# Design review: a minibinder for hydrogenase expression/formation protein

The target is hydrogenase expression/formation protein from Gammaproteobacteria.

Target sequence: MNDDIPMDRLATLLARLVKHHGLPLLDETGVEVFAAASGVNLLFFPEDPERVPESWDVAAILPELLKGLPESCRVGVVPPANGRLLRERYGFKRWPALVFLRDGGYLGAIEGMKDWAVFLAEARQILSRPASRPPLNLNIPVAGDSPACH

Starting minibinder: SLREEVKKVMVEVLEEYAKKFGLPPLDKVKGFEFEEVEPYYIALLKLNDVSFLMQLSKDGEVLAVSSQDDRYAKALQAAKPVLQEKLKEIIKNQ

Structure prediction before any mutation:
């Protein structure tokens, strides 16, 4: 008896991101830790590629994007079920989304897929911004009041 | 084998937590994939019509859990520490 079923398209996408790019998967708890870390941290929010095929496109460009950015970035992948719970926290409305954070502060987001040159230019522009206040739903004192850094 | 022990733990805990949360039963294993993808293990388990994903560290920490069916999301988050406790013990014993 064959006890293995072929993975669906979403599972294939997530497995590829982990296997080929070494990117961690982040659930809600993982996002809290990842997003608060020092340095430039990106959260990738894919959607089911059967419904939103652009998720394949953004996933495919991530390694080349990271090479084209002016600084080292870490990327974590938020599976769609977990991302639906976090969407309002990070203020994006369209899927897939790539959210840019620096030292726990929000820089901006790219929503959907665009021509490569536009995507890269937007990413570089976002990285040039000063760290902004946390996403709109944060009344959490940790991000703004804590003397701890990193 | 580690693969079979991980499968057994996932099935046991997810079946238990589906019951605890009054959700449709998870009692039929339809597929299981377990891969070492440095620096992680990735497990994909299909129970009945619901797919589950779990990412493990080599130490047995459960780094992420995800369900493709949102009805199981709360049960899965509640199950995460129990999964971790059992998987850490398995990995220690090799």

Every structure and effect described here is a computed prediction, and none rests on a binding measurement.

## Helix 1 and the sheet

Round 1 makes the binder mutation E15R, which ranks about the same as the starting design. Neither glutamate nor arginine at this helix 1 position keeps a steady contact with the target, which may be why reversing the charge matters so little. The starting design remains the parent sequence, the best so far and the basis for the next mutation.

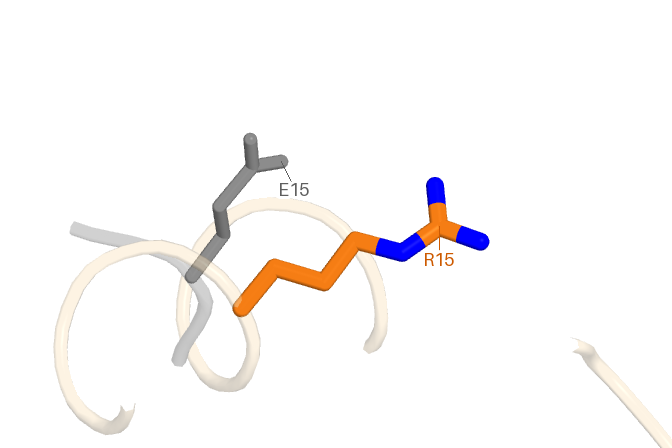
E15R, with no target residue near enough to draw; close-ups show the old side chain in gray, the new one in orange and target residues in blue. Only one of the repeated predictions is pictured each time, with dashes for its possible hydrogen bonds; some don't hold up in repeat predictions, and the text doesn't count them.

In round 2, L44E is predicted to weaken binding greatly. The binder's Leu44, on strand 2, rests against Met7 of the target, whereas the glutamate variant has no reliable docked structure. The likely cost is trading a hydrophobic contact for a charge that would have to shed water beside methionine. Leu44 stays.

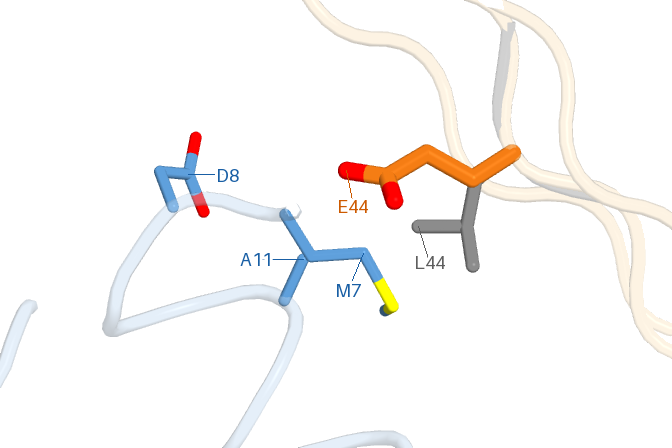
L44E with target residues Met7, Asp8 and Ala11.

S67G, in round 3, leaves predicted binding essentially unchanged and is not kept. Serine and glycine on strand 4 both merely graze the target's Ala81, so the hydroxyl appears to contribute little.

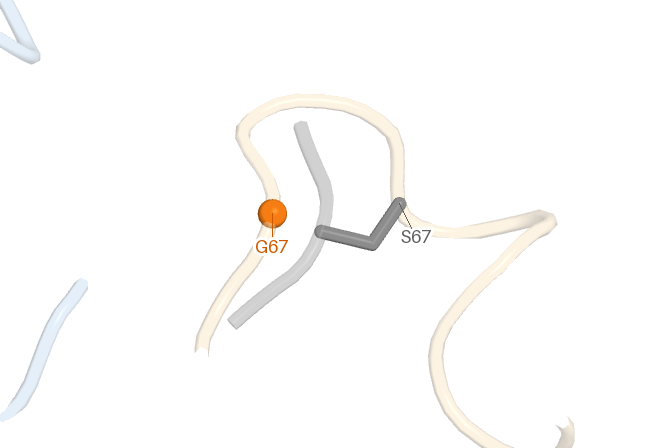
S67G, with no target residue close enough to appear.

Round 4 brings Y17M+S66T, which is expected to enhance affinity and becomes the parent sequence. Position 17, in helix 1, has no lasting target contact with either side chain. On strand 4, Thr66 still lies against the target's Pro79 but lacks the hydrogen bond that serine makes to Asn82.

Elsewhere, the binder's Val65 loses its backbone hydrogen bond to target Asp27, while binder Leu53 and Gln68 gain contacts with target Ala15 and Asp8, respectively. Threonine suits β-strands and may help the sheet settle differently, but neither mutation can be credited alone.

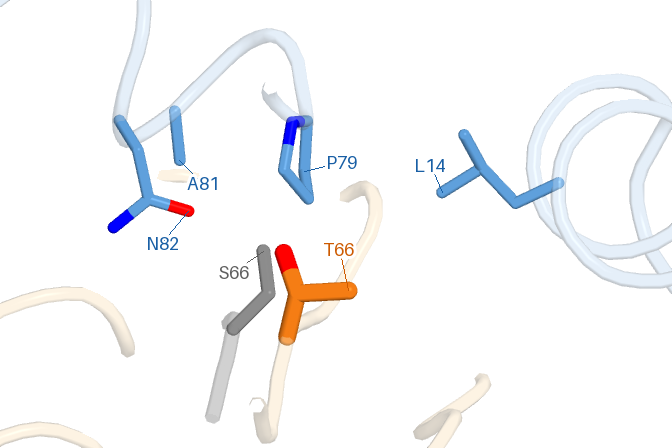
S66T with target residues Leu14, Pro79, Ala81 and Asn82.

## Helix 2, strand 1 and strand 4

With A73N in round 5, predicted binding is stronger, and the mutation joins the parent sequence. This helix 2 position only brushes the target's Ala81, before and after, so the contacts do not explain the gain.

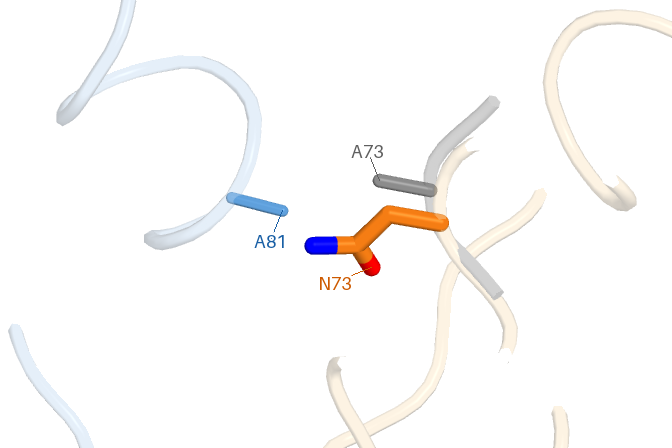
A73N beside the target's Ala81.

Round 6 tests G31F+T66L, and the pair ranks far worse. On strand 1, Gly31 scarcely reaches the target's Ile5, whereas Phe31 lies against Pro6 and Met7. Leu66 keeps the contact with target Pro79 and adds Leu25, and the binder's Glu33 gains a salt bridge to target Lys19.

These extra contacts do not account for the loss. Either larger side chain might strain the fit, or Phe31 might disturb a backbone shape that needs glycine. Both mutations are dropped.

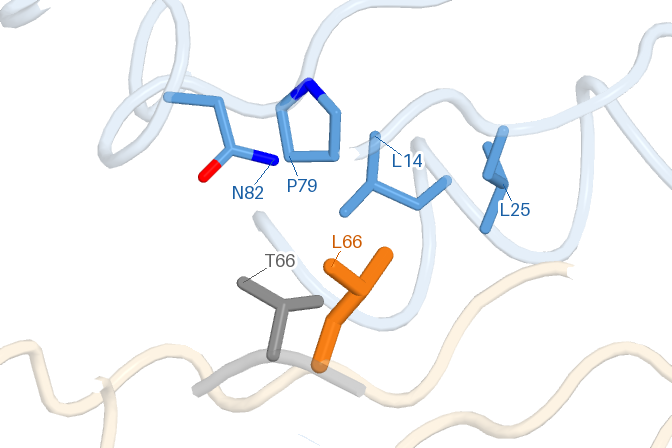
T66L with target residues Leu14, Leu25, Pro79 and Asn82.

E33K+T66I, in round 7, is computed to be highly unfavorable and is discarded. In the parent sequence, Glu33 on strand 1 only skims the target's Asp3, and Thr66 sits on its Pro79. The variant cannot be placed on the target with confidence. Lys33 might be repelled by the target's Lys19, or position 66 might dislike a larger, purely hydrophobic residue. The latter fits round 6, though neither round isolates it.

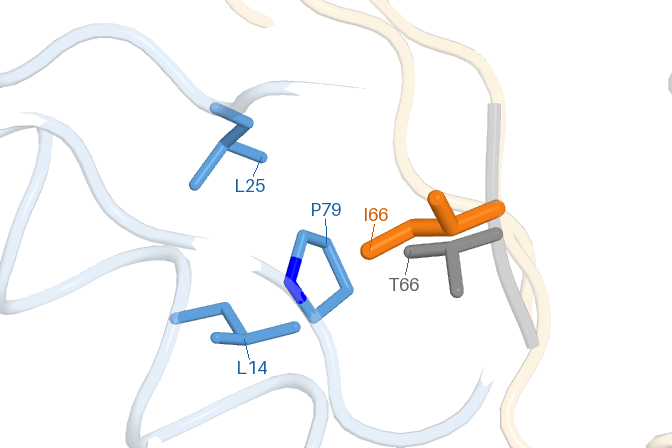
T66I with target residues Leu14, Leu25 and Pro79.

## The sheet around the target's Val18

Round 8 introduces Q55F, which is expected to reduce affinity sharply. From strand 3, Gln55 nestles against the target's Val18, Pro24 and Leu25 and hydrogen-bonds to the Leu25 backbone. With phenylalanine, no dependable binding mode emerges. The neighboring side chains are hydrophobic, but the target backbone probably needs a polar partner, and a rigid ring may also be too bulky. Gln55 is retained.

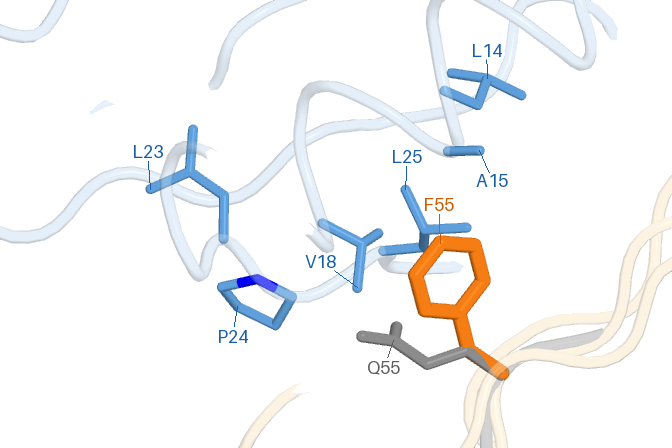
Q55F laid onto the parent's pose, with target residues Leu14, Ala15, Val18, Leu23, Pro24 and Leu25.

For V37T+I42Q in round 9, predicted binding is weaker. Thr37 on strand 1 meets the target's Lys19 just as valine does. On strand 2, Gln42 keeps isoleucine's contact with target Val18 and adds Ala15, while the binder's Lys46 gains a contact with target Pro6. Both mutations put polar groups against nonpolar atoms, a plausible cost that cannot be assigned to either one. The parent sequence stands.

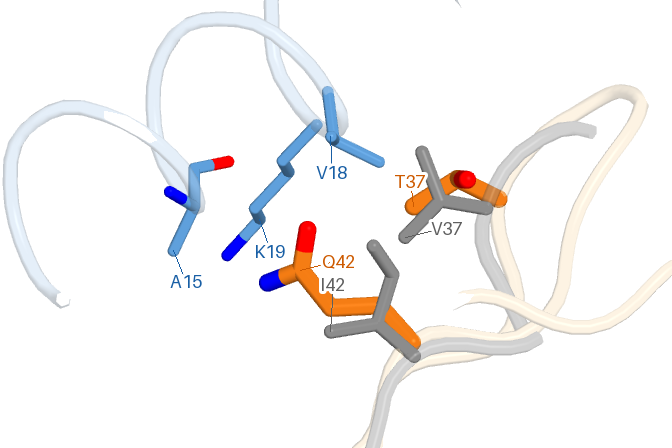
V37T+I42Q with target residues Ala15, Val18 and Lys19.

## Helix 2 and a binder loop

In round 10, K80Y ranks much worse and is set aside. Lys80 in helix 2 forms a salt bridge with the target's Asp27, and tyrosine replaces it with a neutral hydrogen bond. A salt bridge appears between binder Glu33 and target Lys19 but does not make up the difference. The inference is that Asp27 prefers a positively charged partner.

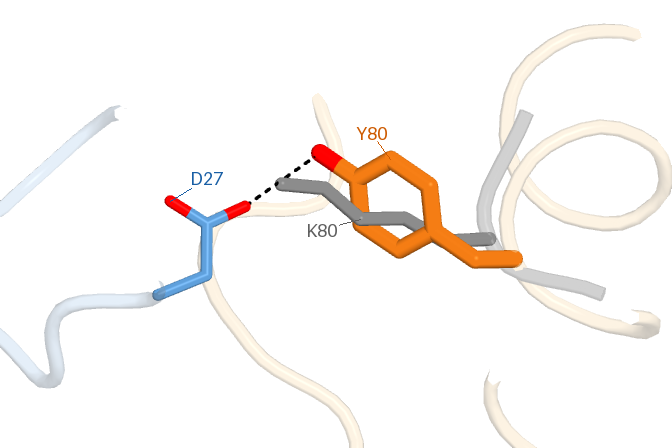
K80Y facing the target's Asp27.

Q77K, in round 11, is predicted to strengthen binding and is carried forward. Also in helix 2, Gln77 hydrogen-bonds to the target's Glu28 in the starting design, but by now has only glancing contact with Glu28 and Leu85. Lysine has no steady partner at all. Longer-range attraction to the target's acidic Asp27 and Glu28 could help, although no direct contact explains the result.

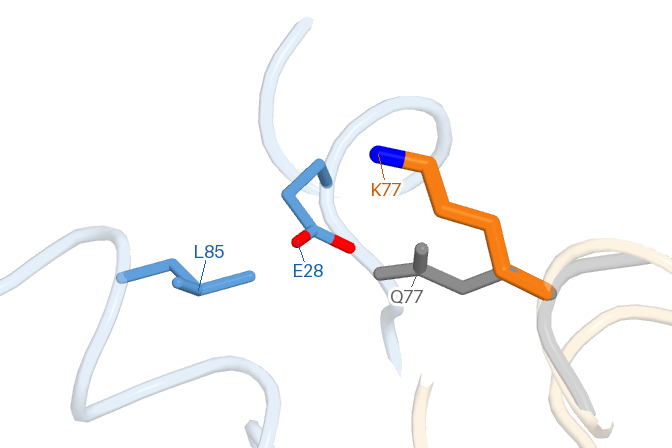
Q77K with target residues Glu28 and Leu85.

Round 12 makes E61T, which is computed to be roughly neutral. This loop position has no persistent target contact as either residue, consistent with its charge mattering little. The parent sequence keeps Glu61.

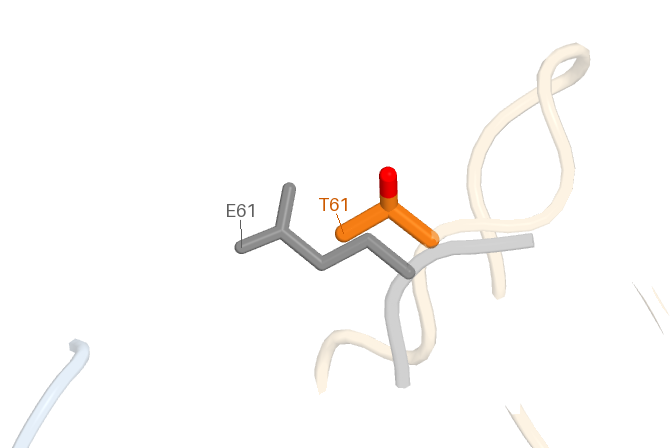
E61T, with no target residue within drawing range.

## The target's Asp8 and Arg84, and positions outside the interface

In round 13, S51M+D70Y is predicted to weaken binding severely and is rejected. Ser51 on strand 3 hydrogen-bonds to both the backbone and the side chain of the target's Asp8. Methionine makes neither bond and leans on Ile5 and Met7 instead. In helix 2, Asp70 has a salt bridge to target Arg84, whereas Tyr70 simply rests against Ala81 and Arg84.

The binder's Lys46 also loses its hydrogen bond to the target's Pro6 backbone and its contact with Met7, and binder Ile42 parts from target Lys19. Nonpolar contact seems a poor substitute for these polar links, though the two mutations cannot be separated.

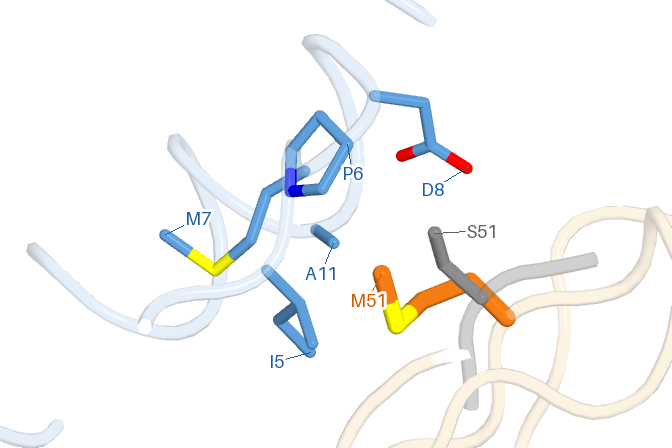
S51M with target residues Ile5, Pro6, Met7, Asp8 and Ala11.

Round 14 combines V11I+S57T, which ranks better and becomes the parent sequence. Position 11 in helix 1 and position 57 in a loop have no steady target contact before or after. Each gains one carbon and might improve the binder's internal packing, but the interface offers no explanation, and their separate effects are unknown.

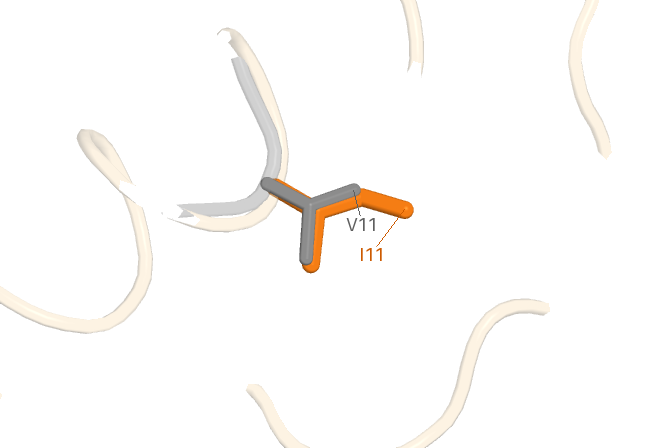
V11I, with no target residue near enough to show.

With F32N+S51R in round 15, predicted binding is far weaker, and neither mutation is kept. Phe32 on strand 1 hardly touches the target's Asn2, while Ser51 holds its two hydrogen bonds to Asp8. The variant yields no trustworthy complex. Arginine could in principle pair with aspartate, but like methionine it may be too long for serine's place. Losing the Phe32 ring could equally destabilize the binder itself.

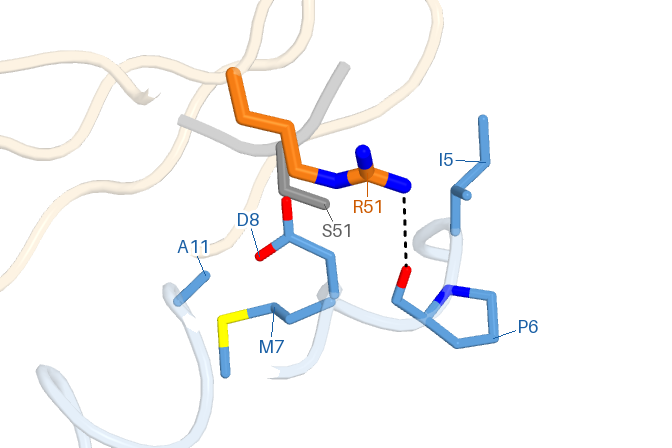
S51R with target residues Ile5, Pro6, Met7, Asp8 and Ala11.

I42K+D70Q, in round 16, is expected to reduce affinity greatly and is not adopted. The parent's Ile42 covers the target's Ala15 and Val18, and Asp70 pairs with its Arg84. How the variant would dock is uncertain. Lysine would bring a charge to a hydrophobic patch near target Lys19, and glutamine would remove the charge facing Arg84. These readings agree with rounds 9 and 13, but neither position is varied alone.

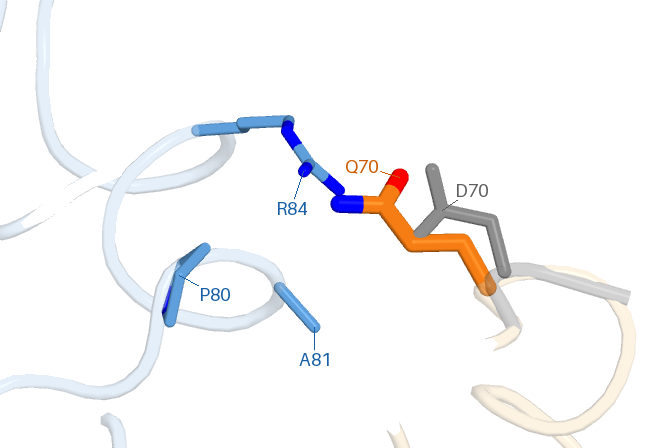
D70Q laid onto the parent's pose, with target residues Pro80, Ala81 and Arg84.

Round 17 tests Q68D, which is computed to be strongly unfavorable. From a loop, Gln68 lies against the target's Asp8 and Leu10, while the shorter aspartate only just reaches Leu10. The binder's Lys46 and Ser51 also lose their hydrogen bonds to the target backbone at Pro6 and Asp8, respectively. Repulsion from Asp8 may displace that whole target loop. Gln68 stays.

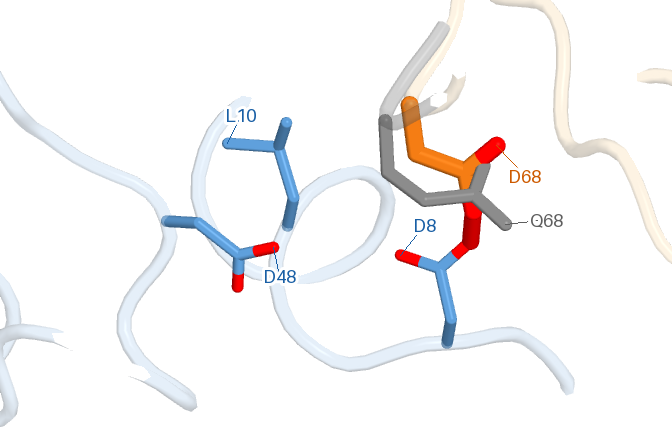
Q68D with target residues Asp8, Leu10 and Asp48.

## What the target wants from a binder

The best design is the parent sequence from round 14, carrying V11I+Y17M+S57T+S66T+A73N+Q77K. It ranks far better than the start, and its interface is predicted with confidence.

Final minibinder: SLREEVKKVMIEVLEEMAKKFGLPPLDKVKGFEFEEVEPYYIALLKLNDVSFLMQLTKDGEVLAVTSQDDRYNKALKAAKPVLQEKLKEIIKNQ

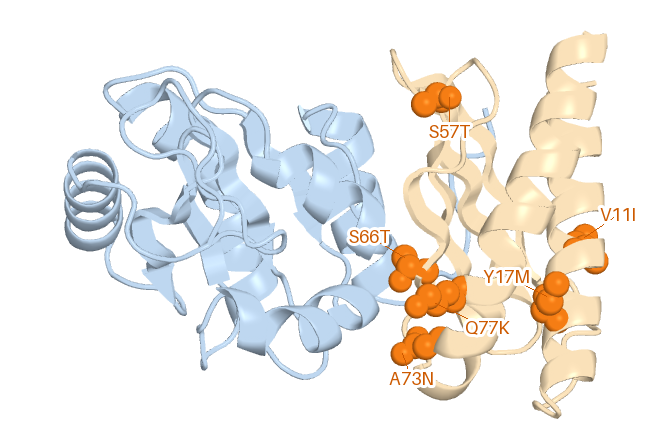
The whole final complex, with the target in pale blue, the binder in pale orange and side chains that differ from the start as orange spheres.

The predictions favor a sheet that presents hydrophobic side chains to the target's Met7 and to its helix face at Ala11, Leu14, Ala15 and Val18. Binder Ile42, Leu44 and Leu53 supply these, with Val37 against target Lys19 and Tyr40 and Ala64 against target Pro24 and Leu25. Only Leu44 among them is tested alone.

At the target's loops, the models favor well-fitted polar residues. Gln55 bonds to the backbone of target Leu23 and Leu25, Lys46 to the backbone of target Pro6, and the small Ser51 to target Asp8, with a neutral Gln68 alongside. A compact Thr66 sits on target Pro79. Charges are matched: binder Lys80 with target Asp27, binder Asp70 with target Arg84, and binder Glu33 and Glu35 with target Lys19.

Of the retained mutations, only S66T lies at a steady contact, so the predictions favor preserving these interactions while exploring the positions around them. Single mutations argue against an acid at binder position 44 or 68, a bulky ring at 55, and losing the positive charge at 80. Paired mutations suggest, less firmly, avoiding larger residues at 51 and 66, polar ones at 42, and loss of the acid at 70.